# Tuning a nanobody against a PadR family regulator

The target is a PadR family transcriptional regulator from Halobacteria, possibly a single domain of it. The binding site spans helical surface and an adjoining loop, mixing acidic and hydrophobic side chains.

Target sequence: MFELTGFQRDLLYVIASLDRPSGQAVKELFEEDVGEVNHGRLYPNLDTLVNRSLVSKGQLDRRTNYYEITEEGLELLRERRAWENRMVEFLD

Starting nanobody: QVQLQESGGGLVQPGGSLRLSCAASGDTSGIKKEGWYRQSPGKQRELVATIDDDDSTQHVYSVKGRFTISRENAKNAWYLQMNSLKPEDTGVYYCHAKLEDNDNSWGQGTQVTVSS

The two are predicted to dock like this:
């Protein structure tokens, strides 16, 4: 998915870093590490990641969804990290 | 107003286990979320696990299956059971409480060192 915004890519990393997070858990870690995000920005972008098959969505209980990165999502992050490593190799 | 004190840290070999405890004192009625954070040398403090007032837990992926947060409300205490410890888990572990006014309370930290 070469059309991801920086925000969507940051969300993908946050989801991957947590064990099957709820949307609230994603929001909280994102805000702690990256920056403030409101409900109206967060959830449409989570839906975009799900619709593009980078994240799957399931239910923790009847009122709470969880998110989990897919193999496609992991591959996108691997490709991004490989590109970053080439671009800023001197940081190693 | 709320005071937190960690215990249970120490030196352990890779593969070993430790159980961290956090005891809360003072006005604990306002605590909304309890948690554990850690700080590795040269890095920023990072989340390890949280437990909400409905007993929902969240762990970071790197500790999945190895660490478990739990809470004992009657004792105003929560715990981090750490199994299968790795050198990468070395750091200062802080207990954390988020209060209903969005203030944060932090413990002073307990050192965990995983070294062969």
């Amino acid at each position: 998915m070469f059309e991801l915004t920086g925000f969507q890519r940051d969300l993908l990393y946050v989801i991957a870093s947590l064990d099957r997070p709820s949307g609230q858990a994603v929001k909280e870690l994102f805000e702690e590490d990256v920056g403030e995000v409101n409900h109206g920005r967060l959830y449409p972008n989570l839906d975009t990641l799900v619709n593009r098959s980078l994240v799957s969505k399931g239910q923790l209980d009847r009122r709470t969804n969880y998110y989990e990165i897919t193999e496609e999502g992991l591959e996108l992050l691997r490709e991004r990290r490989a590109w970053e490593n080439r671009m800023v190799e001197f940081l190693d | 107003q709320v005071q937190l004190q960690e215990s249970g840290g120490g030196l352990v070999q890779p593969g070993g286990s430790l159980r961290l405890s956090c005891a809360a004192s003072g006005d604990t009625s306002g605590i909304k979320k309890e948690g554990w954070y850690r700080q590795s040398p040269g890095k920023q403090r990072e989340l390890v696990a949280t437990i909400d007032d409905d007993d929902s837990t969240q762990h970071v992926y790197s500790v999945k299956g190895r660490f478990t947060i739990s809470r004992e409300n009657a004792k105003n205490a929560w715990y981090l059971q750490m199994n299968s410890l790795k050198p990468e888990d070395t750091g200062v572990y802080y207990c954390h409480a988020k209060l209903e006014d969005n203030d944060n309370s932090w413990g002073q930290g307990t050192q965990v060192t995983v070294s062969s």

All structures and binding effects here come from computation, not experiment. Numbering is sequential along each chain, with no antibody scheme.

Initially, the nanobody's Lys33 and Lys64 form salt bridges with target Glu28 and Asp19, respectively. Its Tyr37 hydrogen-bonds to target Glu32, its Leu47 rests against Leu29, and its Gln58, His59 and Tyr61 engage the target backbone at Ser17 and Asp19. Each round modifies the parent sequence, the best design so far.

## Round 1: Lys33 to Arg, Asp53 to Ser

Problem: Does a larger cation in CDR1 help, with one acid fewer in CDR2?

Solution: The pair ranks lower and is dropped. Lys33 pairs with target Glu28 in the parent, while Asp53 has no stable partner. The variant cannot be placed reliably, leaving the cause unclear.

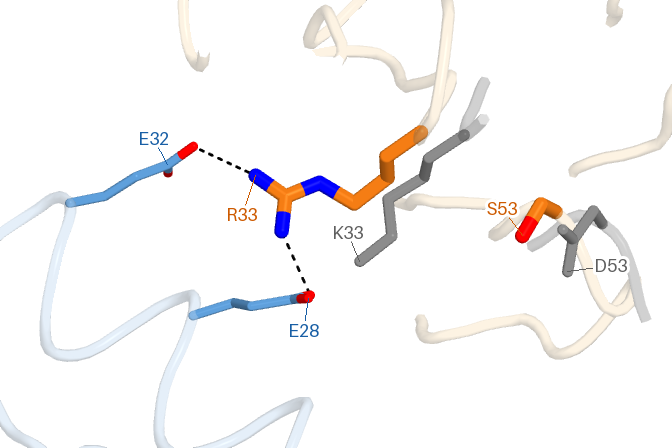
Lys33 to Arg and Asp53 to Ser with target Glu28 and Glu32; old side chains are gray, new ones orange and target residues blue. Only one of the repeated predictions is pictured each time, with dashes for its possible hydrogen bonds; the description keeps to bonds found in a majority of the models.

## Round 2: Gln58 to Glu

Problem: Can an acid replace this CDR2 amide?

Solution: Computed binding goes down sharply, with no dependable binding mode, so Gln58 stays. It nestles against target Leu18, Pro21 and Ala25 and hydrogen-bonds to the Asp19 backbone. Glutamate probably suffers from burying charge beside that acidic residue.

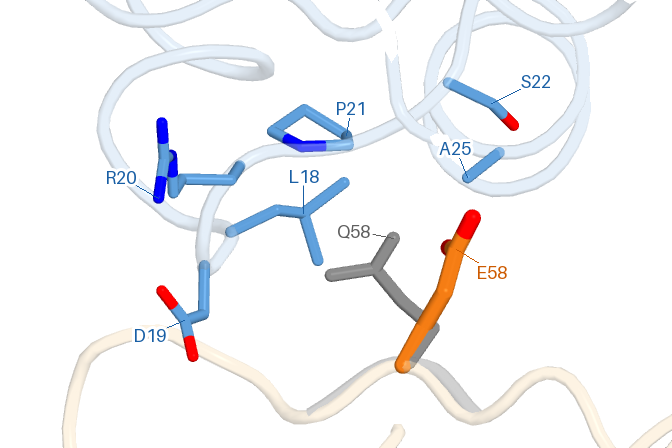
Gln58 to Glu, overlaid on the parent's pose, with target Leu18, Asp19, Pro21 and Ala25.

## Round 3: Asp52 to Phe

Problem: What does an aromatic ring do in CDR2?

Solution: This change is expected to enhance affinity and joins the parent sequence. Asp52 has no lasting contact, whereas Phe52 lies against target Ala25 and Glu28. It likely helps by covering helix surface while removing negative charge near an acid.

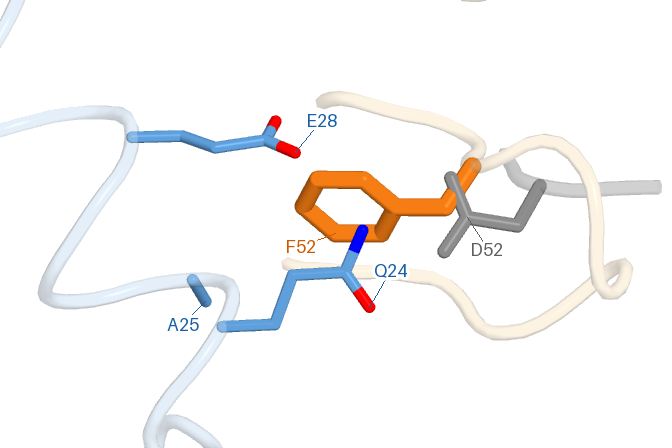
Asp52 to Phe with target Gln24, Ala25 and Glu28.

## Round 4: Phe52 to Asp, Gln58 to Asp

Problem: Can both CDR2 positions take aspartate?

Solution: The predicted effect is strongly negative, and the parent stands. Acids replace both the ring beside target Glu28 and the amide beside Asp19. Repulsion is plausible, though the variant's placement is uncertain.

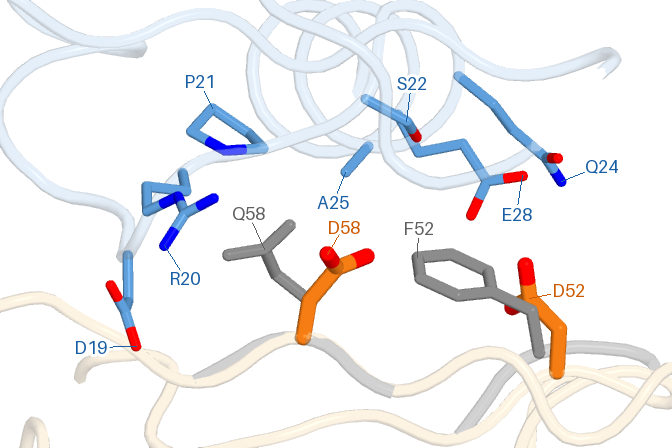
Phe52 to Asp and Gln58 to Asp, overlaid on the parent's pose, with target Asp19, Ala25 and Glu28.

## Round 5: Phe52 to Ile, His59 to Phe

Problem: How does a different hydrophobic arrangement fare in CDR2?

Solution: It ranks lower and is set aside. Ile52 loses target Ala25 and only grazes Glu28. Phe59 preserves the backbone hydrogen bond to target Asp19, making position 52 the likelier cause.

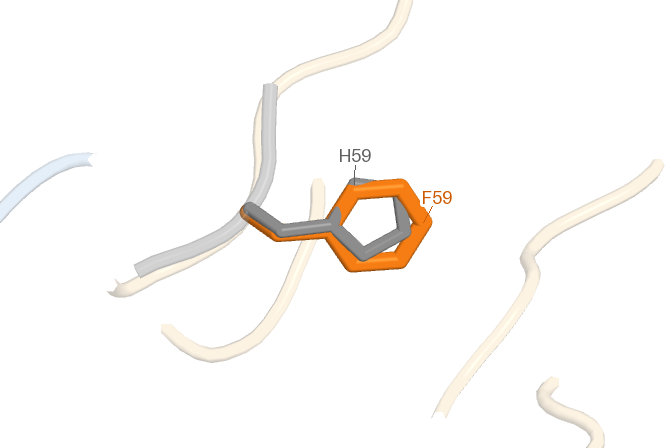
His59 to Phe, with no target residue close enough to draw.

## Round 6: Lys32 to Phe, Lys33 to Arg, Ser56 to Ile

Problem: What if arginine accompanies new hydrophobic groups in CDR1 and CDR2?

Solution: Computed binding falls steeply, so the parent remains. Of the original residues, only Lys33 steadily engages the target, at Glu28. Without a trustworthy model of the variant, contacts cannot explain the fall.

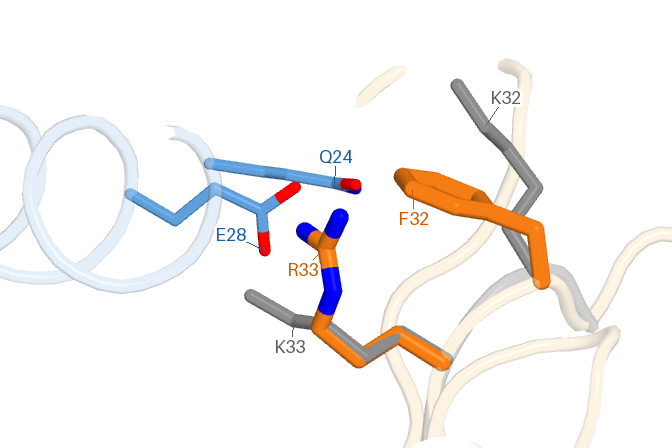
Lys32 to Phe and Lys33 to Arg, overlaid on the parent's pose, with target Gln24 and Glu28.

## Round 7: Lys33 to Ser, Phe52 to Leu

Problem: Do smaller side chains suit the target helix?

Solution: They are expected to reduce affinity and are not kept. Ser33 gives up the salt bridge to target Glu28, and Leu52 retains only the Ala25 contact. Leaving Glu28 unattended probably accounts for the cost.

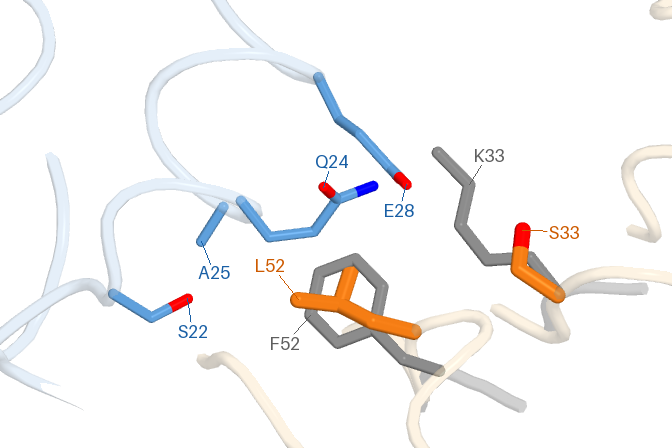
Lys33 to Ser and Phe52 to Leu with target Ala25 and Glu28.

## Round 8: Glu100 to Trp

Problem: What does a large ring do in CDR3?

Solution: The ranking is essentially unchanged, and Glu100 stays. Neither residue makes lasting contact with the target, which is probably why.

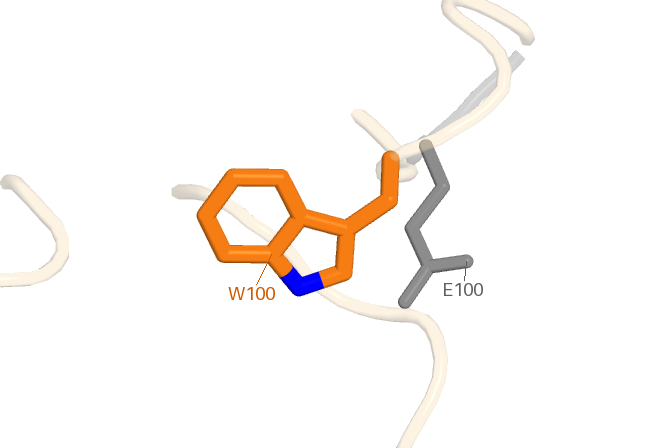
Glu100 to Trp, with no target residue close enough to draw.

## Round 9: Phe52 to Ser, Gln58 to Thr, His59 to Asp

Problem: Can CDR2 use shorter polar residues?

Solution: This variant ranks far lower and is discarded. Its binding mode is unresolved, but shortening residues 52 and 58 plausibly sacrifices packing around target Ala25. His59 bonds through its backbone, so its replacement is harder to judge.

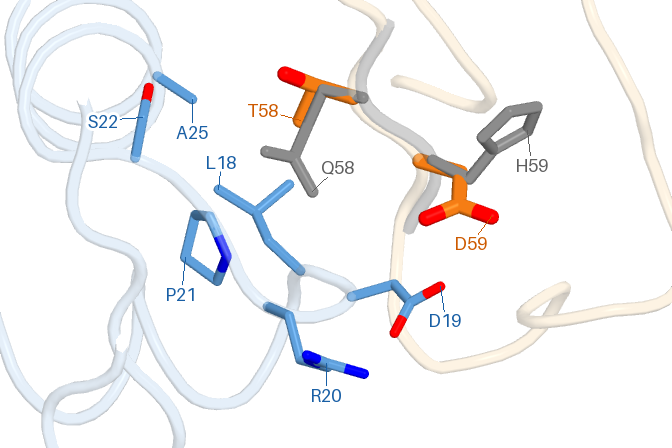
Gln58 to Thr and His59 to Asp, overlaid on the parent's pose, with target Leu18, Asp19 and Pro21.

## Round 10: Ser56 to Ile, Asn104 to Arg

Problem: What comes of a hydrophobic group in CDR2 and a cation in CDR3?

Solution: Computed binding goes up, and both changes carry forward. Neither old residue has a steady partner. Ile56 now meets target Leu60 and Thr64, while Arg104 forms a salt bridge with Glu32. The nanobody's Tyr61 also settles against target Ser17. Either change could supply the gain.

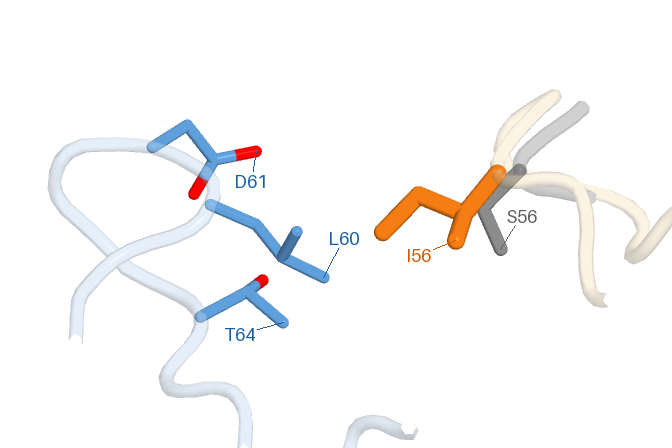
Ser56 to Ile with target Leu60, Asp61 and Thr64.

## Round 11: Ile56 to His, Gln58 to Val, Arg104 to His

Problem: Can histidines and a valine serve at these contacts?

Solution: Predicted affinity holds about level, and the parent is retained. Val58 keeps the packing against target Leu18, Pro21 and Ala25 without the Asp19 hydrogen bond, and His104 loses the Glu32 bridge. His56 trades target Leu60 and Thr64 for packing and a hydrogen bond at Ser22, which may compensate.

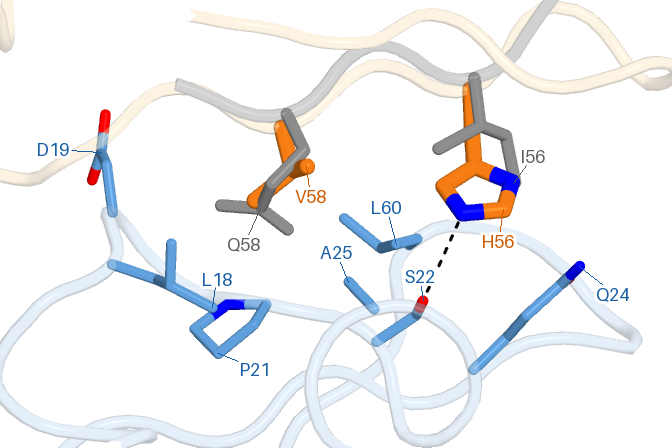
Ile56 to His and Gln58 to Val with target Leu18, Pro21, Ser22 and Ala25.

## Round 12: Lys33 to Arg, Gln58 to His

Problem: Does arginine combine well with a polar ring in CDR2?

Solution: A large reduction in affinity is predicted, so neither is adopted. No reliable complex emerges. Arginine preserves the charge facing target Glu28, but histidine may fit poorly in glutamine's niche by Leu18 and Pro21.

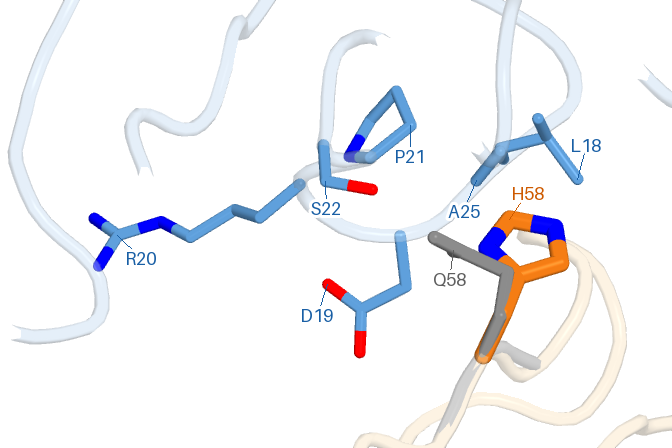
Gln58 to His, overlaid on the parent's pose, with target Leu18, Pro21 and Ala25.

## Round 13: Lys33 to Arg, Asp55 to Gly, Thr57 to Ala

Problem: What about arginine with smaller CDR2 side chains?

Solution: The trio ranks higher and enters the parent sequence. Where lysine reaches only target Glu28, Arg33 bridges to Glu32 too, although the nanobody's Tyr37 loses its packing there. Positions 55 and 57 lack stable contacts before and after. Since earlier Arg33 variants rank lower, the accompanying changes probably matter.

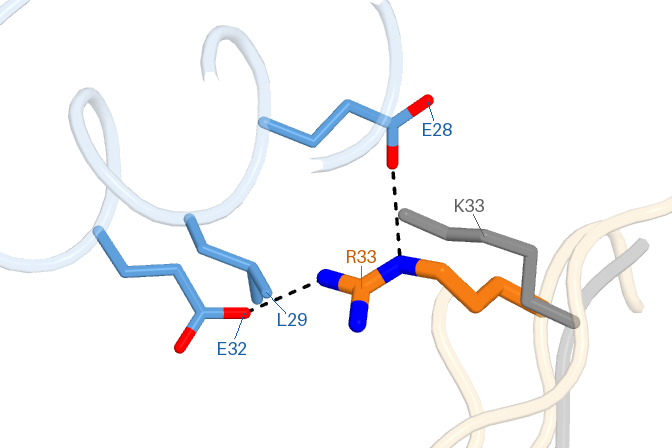
Lys33 to Arg with target Glu28, Leu29 and Glu32.

## Round 14: Gln58 to Tyr, Arg104 to Lys

Problem: How do a CDR2 aromatic and a different CDR3 cation fare?

Solution: Computed binding drops a long way, and the parent stands. The new geometry is uncertain. Lysine could in principle still pair with target Glu32, so tyrosine crowding the niche near Pro21 seems the likelier cause.

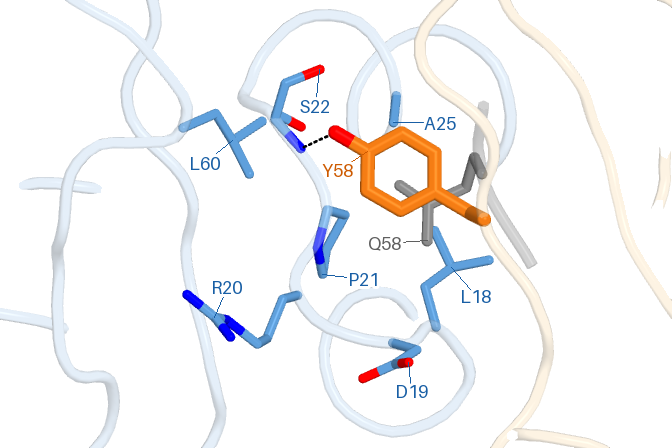
Gln58 to Tyr with target Leu18, Asp19, Pro21 and Ala25.

## Round 15: Phe52 to Leu, Asp54 to Glu, Ile56 to Pro

Problem: Does reshaping CDR2 this way help?

Solution: The predicted effect is negative, so nothing carries forward. Leu52 keeps target Ala25 but loses Gln24 and Glu28. Glu54 gives up a faint contact with target Gln24, and Pro56 brushes Leu60 instead of Thr64. The nanobody's Tyr37 also loses its hydrogen bond to Glu32.

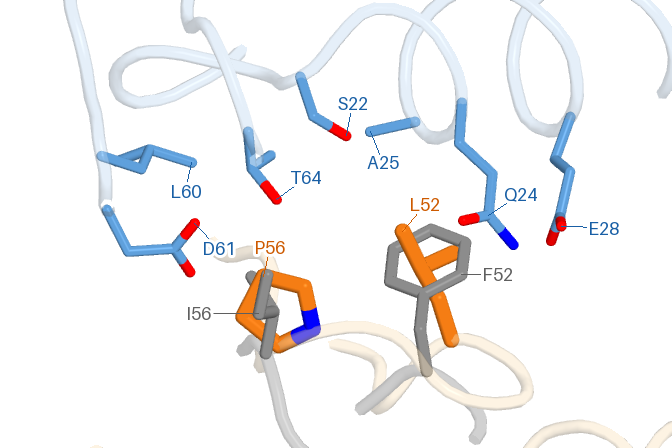
Phe52 to Leu and Ile56 to Pro with target Gln24, Ala25, Glu28, Leu60 and Thr64.

## Round 16: Asp53 to Ser, Gln58 to Glu

Problem: Can a negative charge move along CDR2?

Solution: The variant ranks far below the parent and is dropped. Asp53 only skims target Gln24, whereas Gln58 is tucked beside Asp19. No convincing complex is found, but round 2 suggests that glutamate is largely responsible.

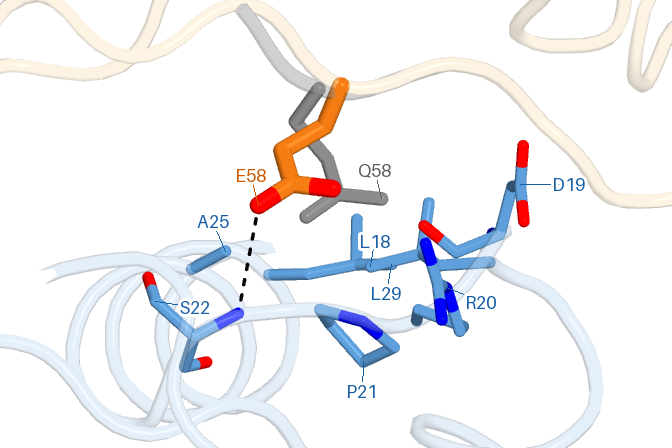
Gln58 to Glu with target Leu18, Asp19, Pro21 and Ala25.

## Round 17: Ile56 to Phe, Gln58 to Leu

Problem: What does more hydrophobic bulk do in CDR2?

Solution: It is expected to reduce affinity greatly, and the parent stays. Ile56 only lightly contacts target Thr64, and the variant's placement is unclear. Leucine cannot make glutamine's hydrogen bond to target Asp19, but neither can valine, so leucine's shape or the new ring may be responsible.

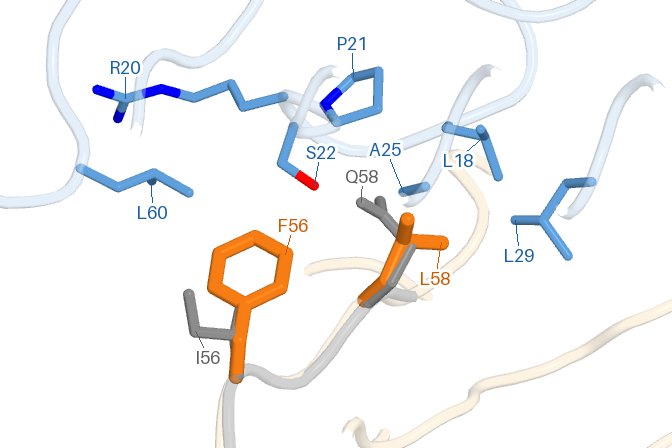
Ile56 to Phe and Gln58 to Leu, overlaid on the parent's pose, with target Leu18, Pro21, Ala25 and Leu60.

## The final design

The best design comes from round 13 and ranks far higher than the start, with a confidently predicted interface. It carries Lys33 to Arg, Asp52 to Phe, Asp55 to Gly, Ser56 to Ile, Thr57 to Ala and Asn104 to Arg.

Final sequence: QVQLQESGGGLVQPGGSLRLSCAASGDTSGIKREGWYRQSPGKQRELVATIFDDGIAQHVYSVKGRFTISRENAKNAWYLQMNSLKPEDTGVYYCHAKLEDNDRSWGQGTQVTVSS

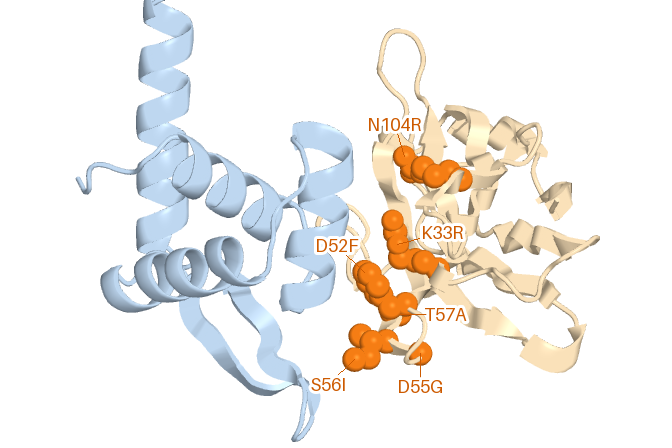
The final complex, with the target pale blue, the nanobody pale orange and changed side chains as orange spheres.

## What this target wants

The predictions favor cations facing target Glu28 and Glu32, supplied by binder Arg33 and Arg104, although neither change is tested alone. They favor phenylalanine at binder position 52, covering target Gln24, Ala25 and Glu28; this is the only gain isolated to one change.

At binder position 58 they favor glutamine, which combines packing with a hydrogen bond to the target backbone. Valine is tolerated in one combination. The binder's His59 and Tyr61 add backbone hydrogen bonds, while framework Tyr37, Leu47 and Lys64 complete the interface.

The predictions argue against an acid at position 58, and variants carrying Thr, His, Tyr or Leu there also rank far lower, though alongside other changes. With the same caveat, they disfavor shrinking Phe52 or removing the positive charge at position 33.